# A minibinder against an HI0074 family protein

## The site

A histidine, able both to pack and to hydrogen-bond, lies between a methionine and a loop tyrosine at this site on the target, a clostridial nucleotidyltransferase substrate binding protein of the HI0074 family. All structures and changes in binding described here are computed, not measured.

Target sequence: MRERIVEKFEDFKSALKRLEEGISIEPDKDIIMDGAIQRFEFVFELSWKLMREYLKYTGLEINNPRGVIKYAYQNGVIEDGDKWLKMLSDRNMTSHLYNQKMAWEIYQNIKFEYVELFKKLLLKFEEIISFEL

Starting minibinder, 75 residues: MKTYAEVALEAFKRILAGGGDEDVNEAAKELIKEVKADPENVNYIEVQAVVSEGARYYKDQRLVELYLELKELAQ

A model of the two together, with the target as the first chain:
């Protein structure tokens, strides 16, 4: 269990670093914005699956991202439950980017809001791995 | 006591959990109808998350349009 959490944490940490690199580039072309959104999708999937492994360690089996966010909030793993649900909505809508306005709005939310949620989760799991596992 | 929108949301969630045996678009239409009927007693963040899940799962443009309507109502 500890080994699986640490493995998923390292995958999440590596993916978050790549996302941070992607949003540091000025989005003067659609391909730059699209690349950052693709990296966000990957980081989001890794983030809820990391939280799922921790909840499983605590005795809870939840197999969908909306449920994992709920119980992660209830167990103090995340503090910003509503912001994580807003992020889940944007993650789901990246499958339906029909115009640049939608993509740009999601990109701005990633850059100015969601990366900070991921950084808080990273710090929380560093604490969990060091002091609770 | 649950509101009509909460009842409609639970029905929509059951369809998502059941894998498409019922018409998800009709359940989503019922949900937006009940939201519009009592817009001040709606948890827009939760409703948006659930509808967006449906839009992604069923790849249904009508669910995308309903999601966008929910965003307008939440403002």
């Amino acid at each position: 269990m500890r080994e699986r959490i640490v493995e998923k944490f390292e995958d999440f940490k590596s993916a978050l670093k790549r996302l941070e690199e992607g949003i540091s580039i000025e989005p003067d072309k659609d391909i730059i914005m699209d690349g950052a959104i693709q990296r966000f999708e990957f980081v989001f999937e890794l983030s809820w699956k990391l939280m799922r492994e921790y909840l499983k360690y605590t005795g809870l089996e939840i197999n969908n991202p909306r449920g994992v966010i709920k119980y992660a909030y209830q167990n103090g793993v995340i503090e910003d439950g509503d912001k994580w649900l807003k992020m889940l909505s944007d993650r789901n809508m990246t499958s339906h980017l029909y115009n640049q306005k939608m993509a740009w709005e999601i990109y701005q939310n990633i850059k100015f809001e969601y990366v900070e949620l991921f950084k808080k989760l990273l710090l929380k799991f560093e604490e969990i791995i060091s002091f609770e596992l | 006591m649950k509101t009509y929108a909460e009842v409609a949301l639970e029905a929509f969630k059951r369809i998502l959990a059941g894998g498409g045996d019922e018409d998800v678009n009709e359940a989503a239409k019922e949900l937006i109808k009940e939201v519009k009927a009592d817009p001040e007693n709606v948890n827009y963040i939760e409703v948006q998350a659930v509808v967006s899940e449906g839009a992604r799962y069923y790849k249904d443009q009508r669910l995308v349009e309903l999601y966008l309507e929910l965003k307008e109502l939440a403002q």

The binder's helix 3 runs along the target from D82 to H96 and also meets target R66, while its helix 4 covers target M93, H96 and Y98. Each candidate is made from, and compared with, the best design so far. Mutations always refer to the binder.

## Helices 3 and 4 along the target

In the Q61→N variant, the binder's predicted hold on the target is about unchanged. Glutamine 61, in helix 4, hydrogen-bonds to target Y98 and rests against it. The shorter asparagine keeps only the bond, suggesting that the packing is dispensable. Q61 stays.

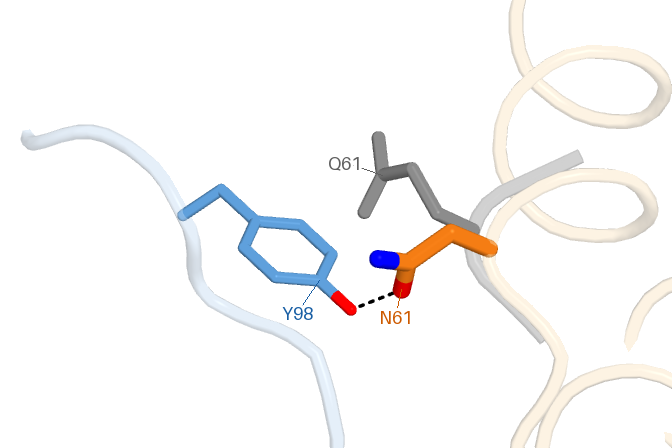
Q61→N beside target Y98, with the old side chain gray, the new one orange and the target blue. Dashes in these pictures mark polar contacts in a single prediction; only those that persist from model to model count as bonds in the text.

Introducing I45→M is predicted to impair binding. The helix 3 isoleucine lies against target D82 and L85, and methionine extends the contact to K86. Its greater flexibility may cost more than that reach returns, and I45 is kept.

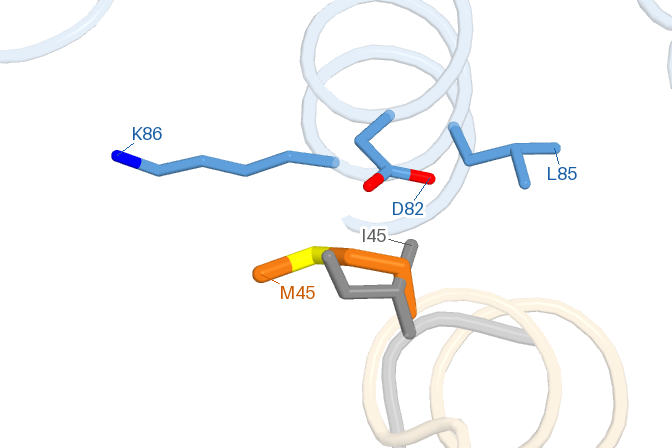
I45→M with target D82, L85 and K86.

With I45→E/A49→E, expected affinity falls sharply, and the model finds no reliable placement for the binder. A49, in helix 3, has hydrogen-bonded to target S89 through its backbone. Glutamate may crowd that close approach, while at position 45 it brings negative charge near target D82. Either could be responsible, and neither is kept.

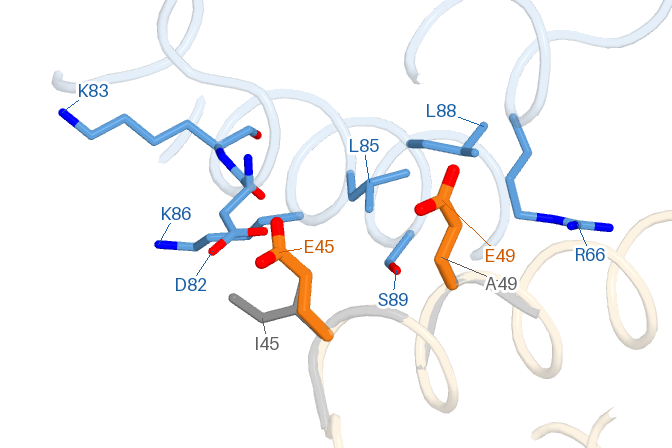
I45→E/A49→E overlaid on the earlier pose, with target D82, L85, K86 and S89.

Against the best design so far, A55→R/R56→N ranks far lower for predicted binding, with no dependable pose. In helix 3, the A55 backbone bonds to target H96, while R56 forms a salt bridge with target E45 and bonds to and packs against N92, despite the nearby positive charge of target R91. Added bulk at 55 or lost reach at 56 could explain the result. Both are dropped.

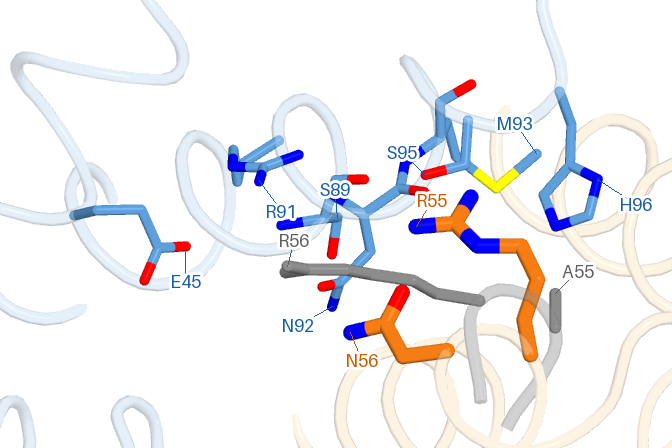
A55→R/R56→N overlaid on the earlier pose, with target E45, R91, N92 and H96.

R56→K/V64→K is modelled to bind much worse, and its position on the target is uncertain. Lysine preserves the charge at 56 but offers fewer hydrogen-bonding options. At 64, in helix 4, it replaces a valine nestled against target M93, H96 and Y98, where burying a charge is probably costly. The pair is discarded with its effects unseparated.

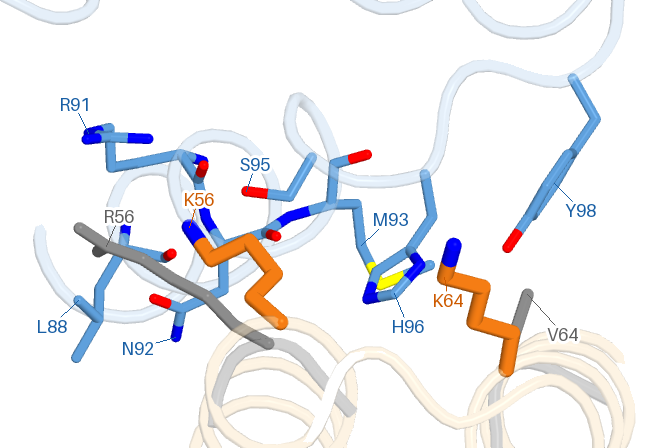
R56→K/V64→K overlaid on the earlier pose, with target N92, M93, H96 and Y98.

Relative to the best design so far, Q61→I is expected to bind far worse, and no convincing complex emerges. Isoleucine's branched side chain cannot hydrogen-bond to target Y98. Since asparagine is tolerated, a polar amide appears to matter more here than length, and Q61 remains.

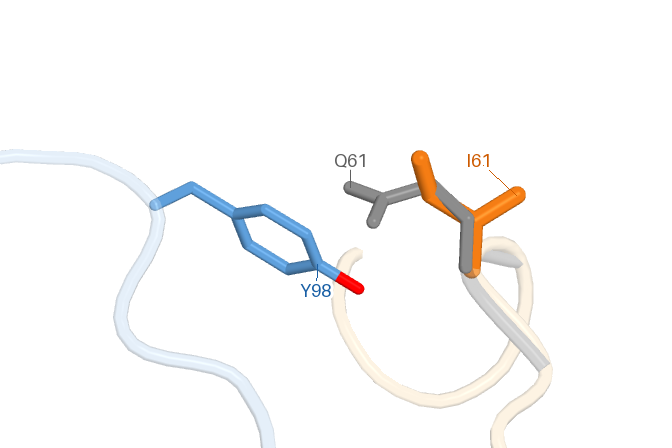
Q61→I overlaid on the earlier pose, with target Y98.

In the A55→Y/Q61→Y variant, the computed hold is much weaker and the binder has no settled placement. Large rings replace the alanine beside target H96 and the amide bonded to Y98. Crowding at either is plausible, and neither tyrosine is retained.

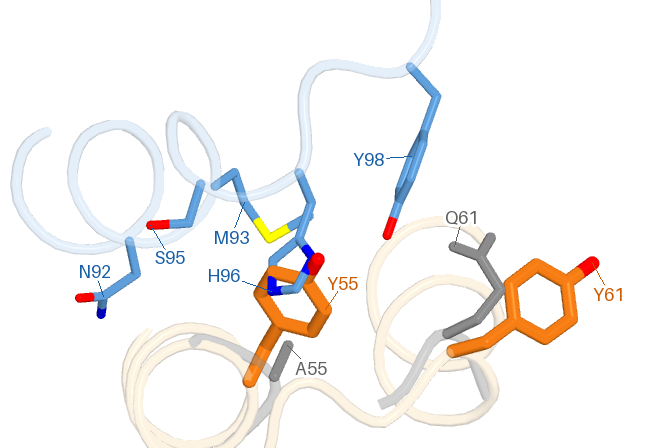
A55→Y/Q61→Y overlaid on the earlier pose, with target H96 and Y98.

## Helix 2 and the small residues of helix 3

K29→E improves predicted binding and is carried forward. Neither lysine nor glutamate at this helix 2 position touches the target consistently, so contacts do not explain the gain. The charge reversal might act through the binder's own fold or its overall electrostatics.

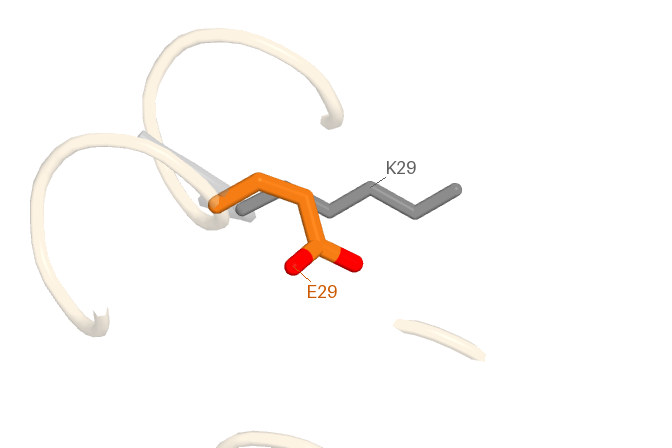
K29→E, with no target residue near enough to be drawn.

For A55→E, expected affinity is greatly diminished and the pose is unresolved. The backbone bond from A55 to target H96 implies a close approach, which probably leaves little room for a larger, charged side chain. The earlier arginine and tyrosine variants agree, though each carries a second mutation. Alanine stays.

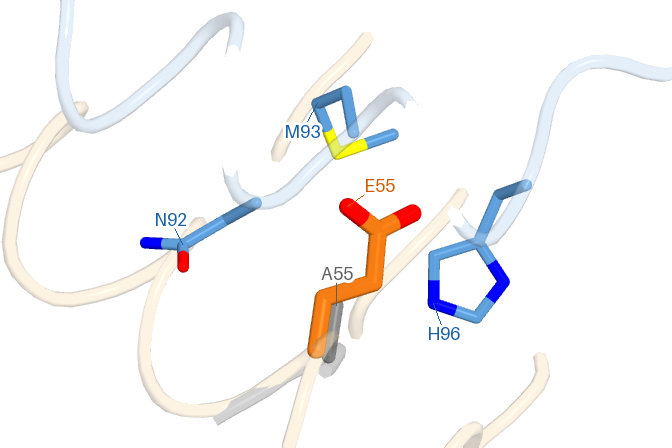
A55→E overlaid on the earlier pose, with target N92, M93 and H96.

I45→N/S52→H ranks far below the best design so far in predicted binding, without a trustworthy pose. S52, in helix 3, fits among target S89, N92 and M93 and hydrogen-bonds to N92. Histidine may overfill that space, while asparagine at 45 removes a hydrophobic partner for target L85. The blame cannot be divided, and both are set aside.

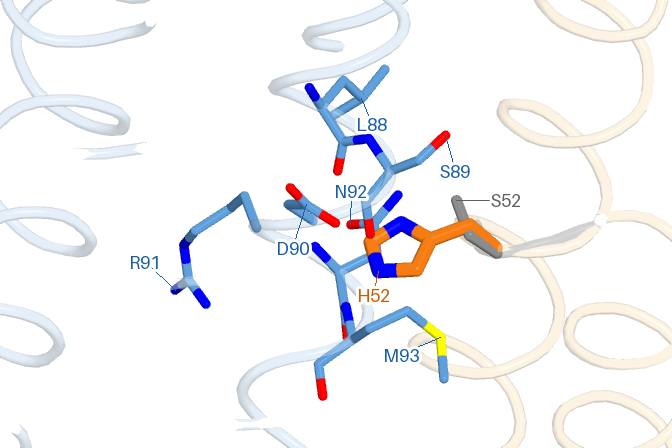
S52→H overlaid on the earlier pose, with target S89, N92 and M93.

## The methionine patch and the target's arginines

V64→A/L68→M is modelled to bind better, and both mutations join K29→E. At 64, alanine retains valine's contact with target H96 but loses that with M93. Further along helix 4, methionine 68 reaches target M102, where leucine has no lasting target contact. The smaller and longer side chains may complement each other, but neither is tested alone.

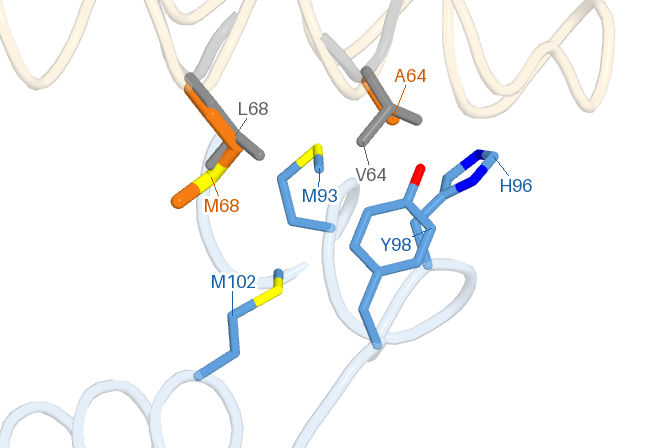
V64→A/L68→M with target M93, H96, Y98 and M102.

R56→Y is expected to bind far worse than the best design so far. Tyrosine removes the like-charge pairing with target R91, instead bonding to it and lying against R91 and N92. However, the salt bridge to target E45 and the hydrogen bond to N92 disappear, a trade that seems unfavorable in this candidate. It is not adopted here.

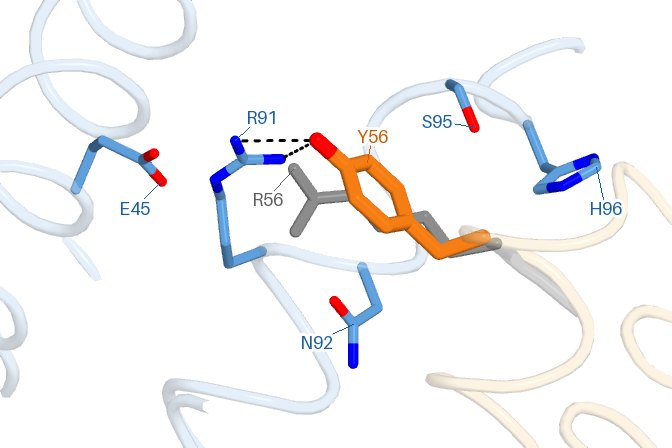
R56→Y with target E45, R91 and N92.

In the E53→R variant, the predicted hold is far weaker, and the binder cannot be placed with confidence. E53, in helix 3, forms a salt bridge with target R66. Arginine would turn that attraction into repulsion, the likely cause of the loss, so glutamate is kept.

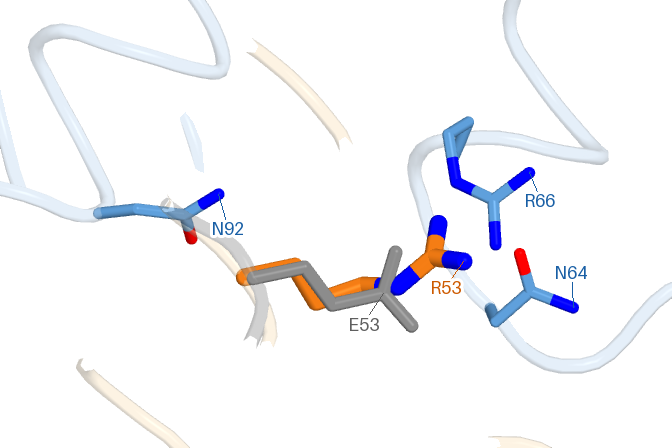
E53→R overlaid on the earlier pose, with target N64, R66 and N92.

## Helix 4 and the flanks of helix 3

Introducing K13→R/A64→S severely impairs computed binding, and the candidate is dropped. In helix 1, arginine leaves a positive charge near target R66, just as lysine does. Serine 64 exchanges alanine's packing on target H96 for packing and a hydrogen bond with Y98. That new bond is evidently not enough for this pair.

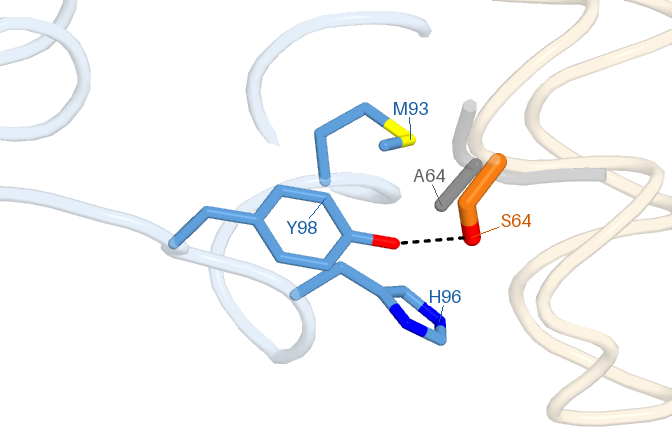
A64→S with target M93, H96 and Y98.

With Y67→L/M68→L, expected affinity drops steeply and no reliable pose remains. In helix 4, Y67 covers target S89 and M93, and M68 contacts M102. Leucine is hydrophobic too, but lacks the ring's breadth and methionine's reach. Either loss may matter, and both residues stay as they are.

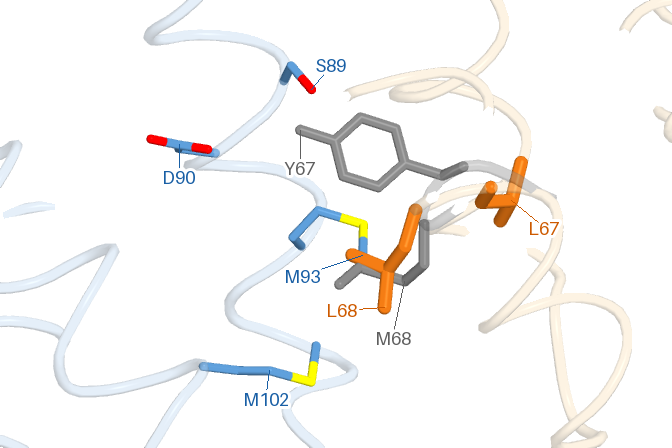
Y67→L/M68→L overlaid on the earlier pose, with target S89, M93 and M102.

A64→S alone ranks far lower for predicted binding and is rejected. Where alanine rests on target H96, serine only grazes M93, H96 and Y98. A hydroxyl seems poorly suited to this largely nonpolar patch, and it could account for the K13→R/A64→S result without any contribution from position 13.

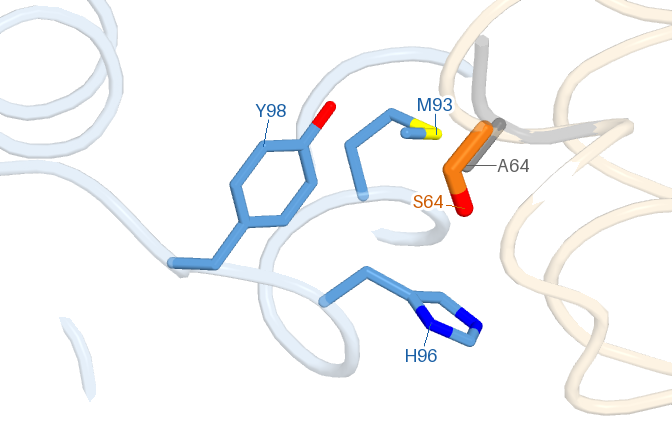
A64→S with target M93, H96 and Y98.

V42→P/R56→Y is modelled to bind better than the best design so far, and both mutations are kept. Position 42, in the loop before helix 3, has no persistent target contact as valine or proline. Y56 gives up arginine's salt bridge and hydrogen bond but packs against target R91, N92 and S95. Elsewhere, binder D23 in helix 2 gains packing and hydrogen bonding with target N64 and a backbone bond to R66. Binder K13 no longer sits near R66, and A49 loses a contact with target L85.

Because R56→Y alone fares so poorly in the same background, proline makes the difference, perhaps by stiffening the loop and shifting how the binder sits. Whether it would help without the tyrosine is untested.

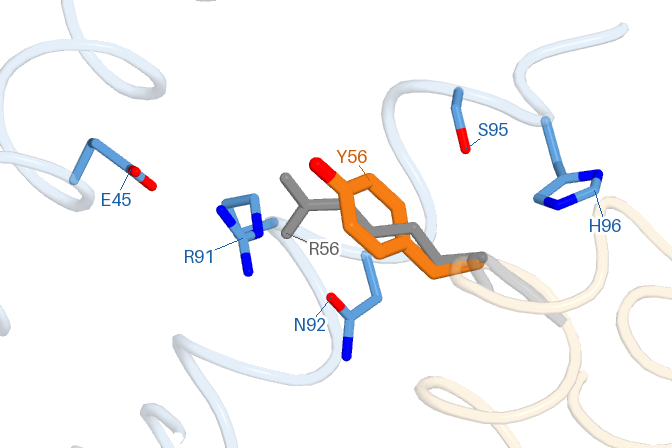
R56→Y with target E45, R91, N92 and S95.

## What the target asks of a binder

The best design overall carries K29→E/V42→P/R56→Y/V64→A/L68→M. It is predicted to bind far better than the starting design, with a confidently modelled interface.

Final sequence: MKTYAEVALEAFKRILAGGGDEDVNEAAEELIKEVKADPENPNYIEVQAVVSEGAYYYKDQRLAELYMELKELAQ

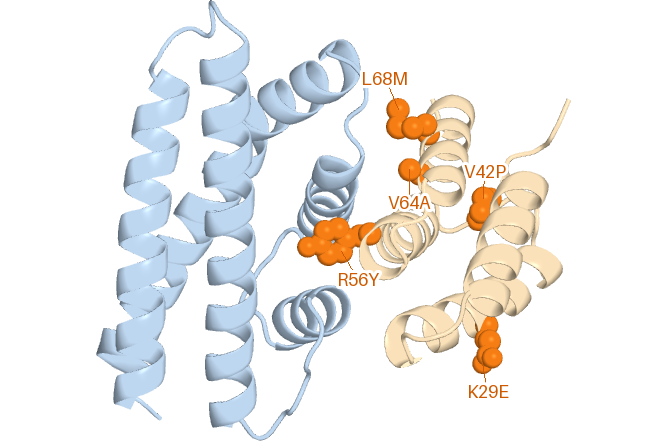
The final complex, with the target pale blue, the binder pale orange and side chains that differ from the start as orange spheres.

On the binder's helix 3, the predictions favor isoleucine at 45 against target L85, an acid at 53 facing R66, and small residues at 49, 52 and 55 along S89, N92 and H96. The evidence for 49 and 52 comes only from paired mutations. Position 56 depends on context: arginine is preferred to tyrosine with V42, yet tyrosine serves in the best design alongside P42.

On helix 4, they favor an amide at 61 for target Y98, a small nonpolar residue at 64 against H96 and M93, and, on paired evidence, tyrosine at 67 and methionine at 68 over M93 and M102. The final model also has binder D23 against target N64, and salt bridges from binder E46 to target K70 and binder K71 to target E105, none probed by mutation. Away from the interface, E29 is favored.

The predictions argue against positive charge at 53, bulk or charge at 55, isoleucine at 61 and polar side chains at 64. They also caution against judging a mutation by its added contacts, which can accompany weaker predicted binding.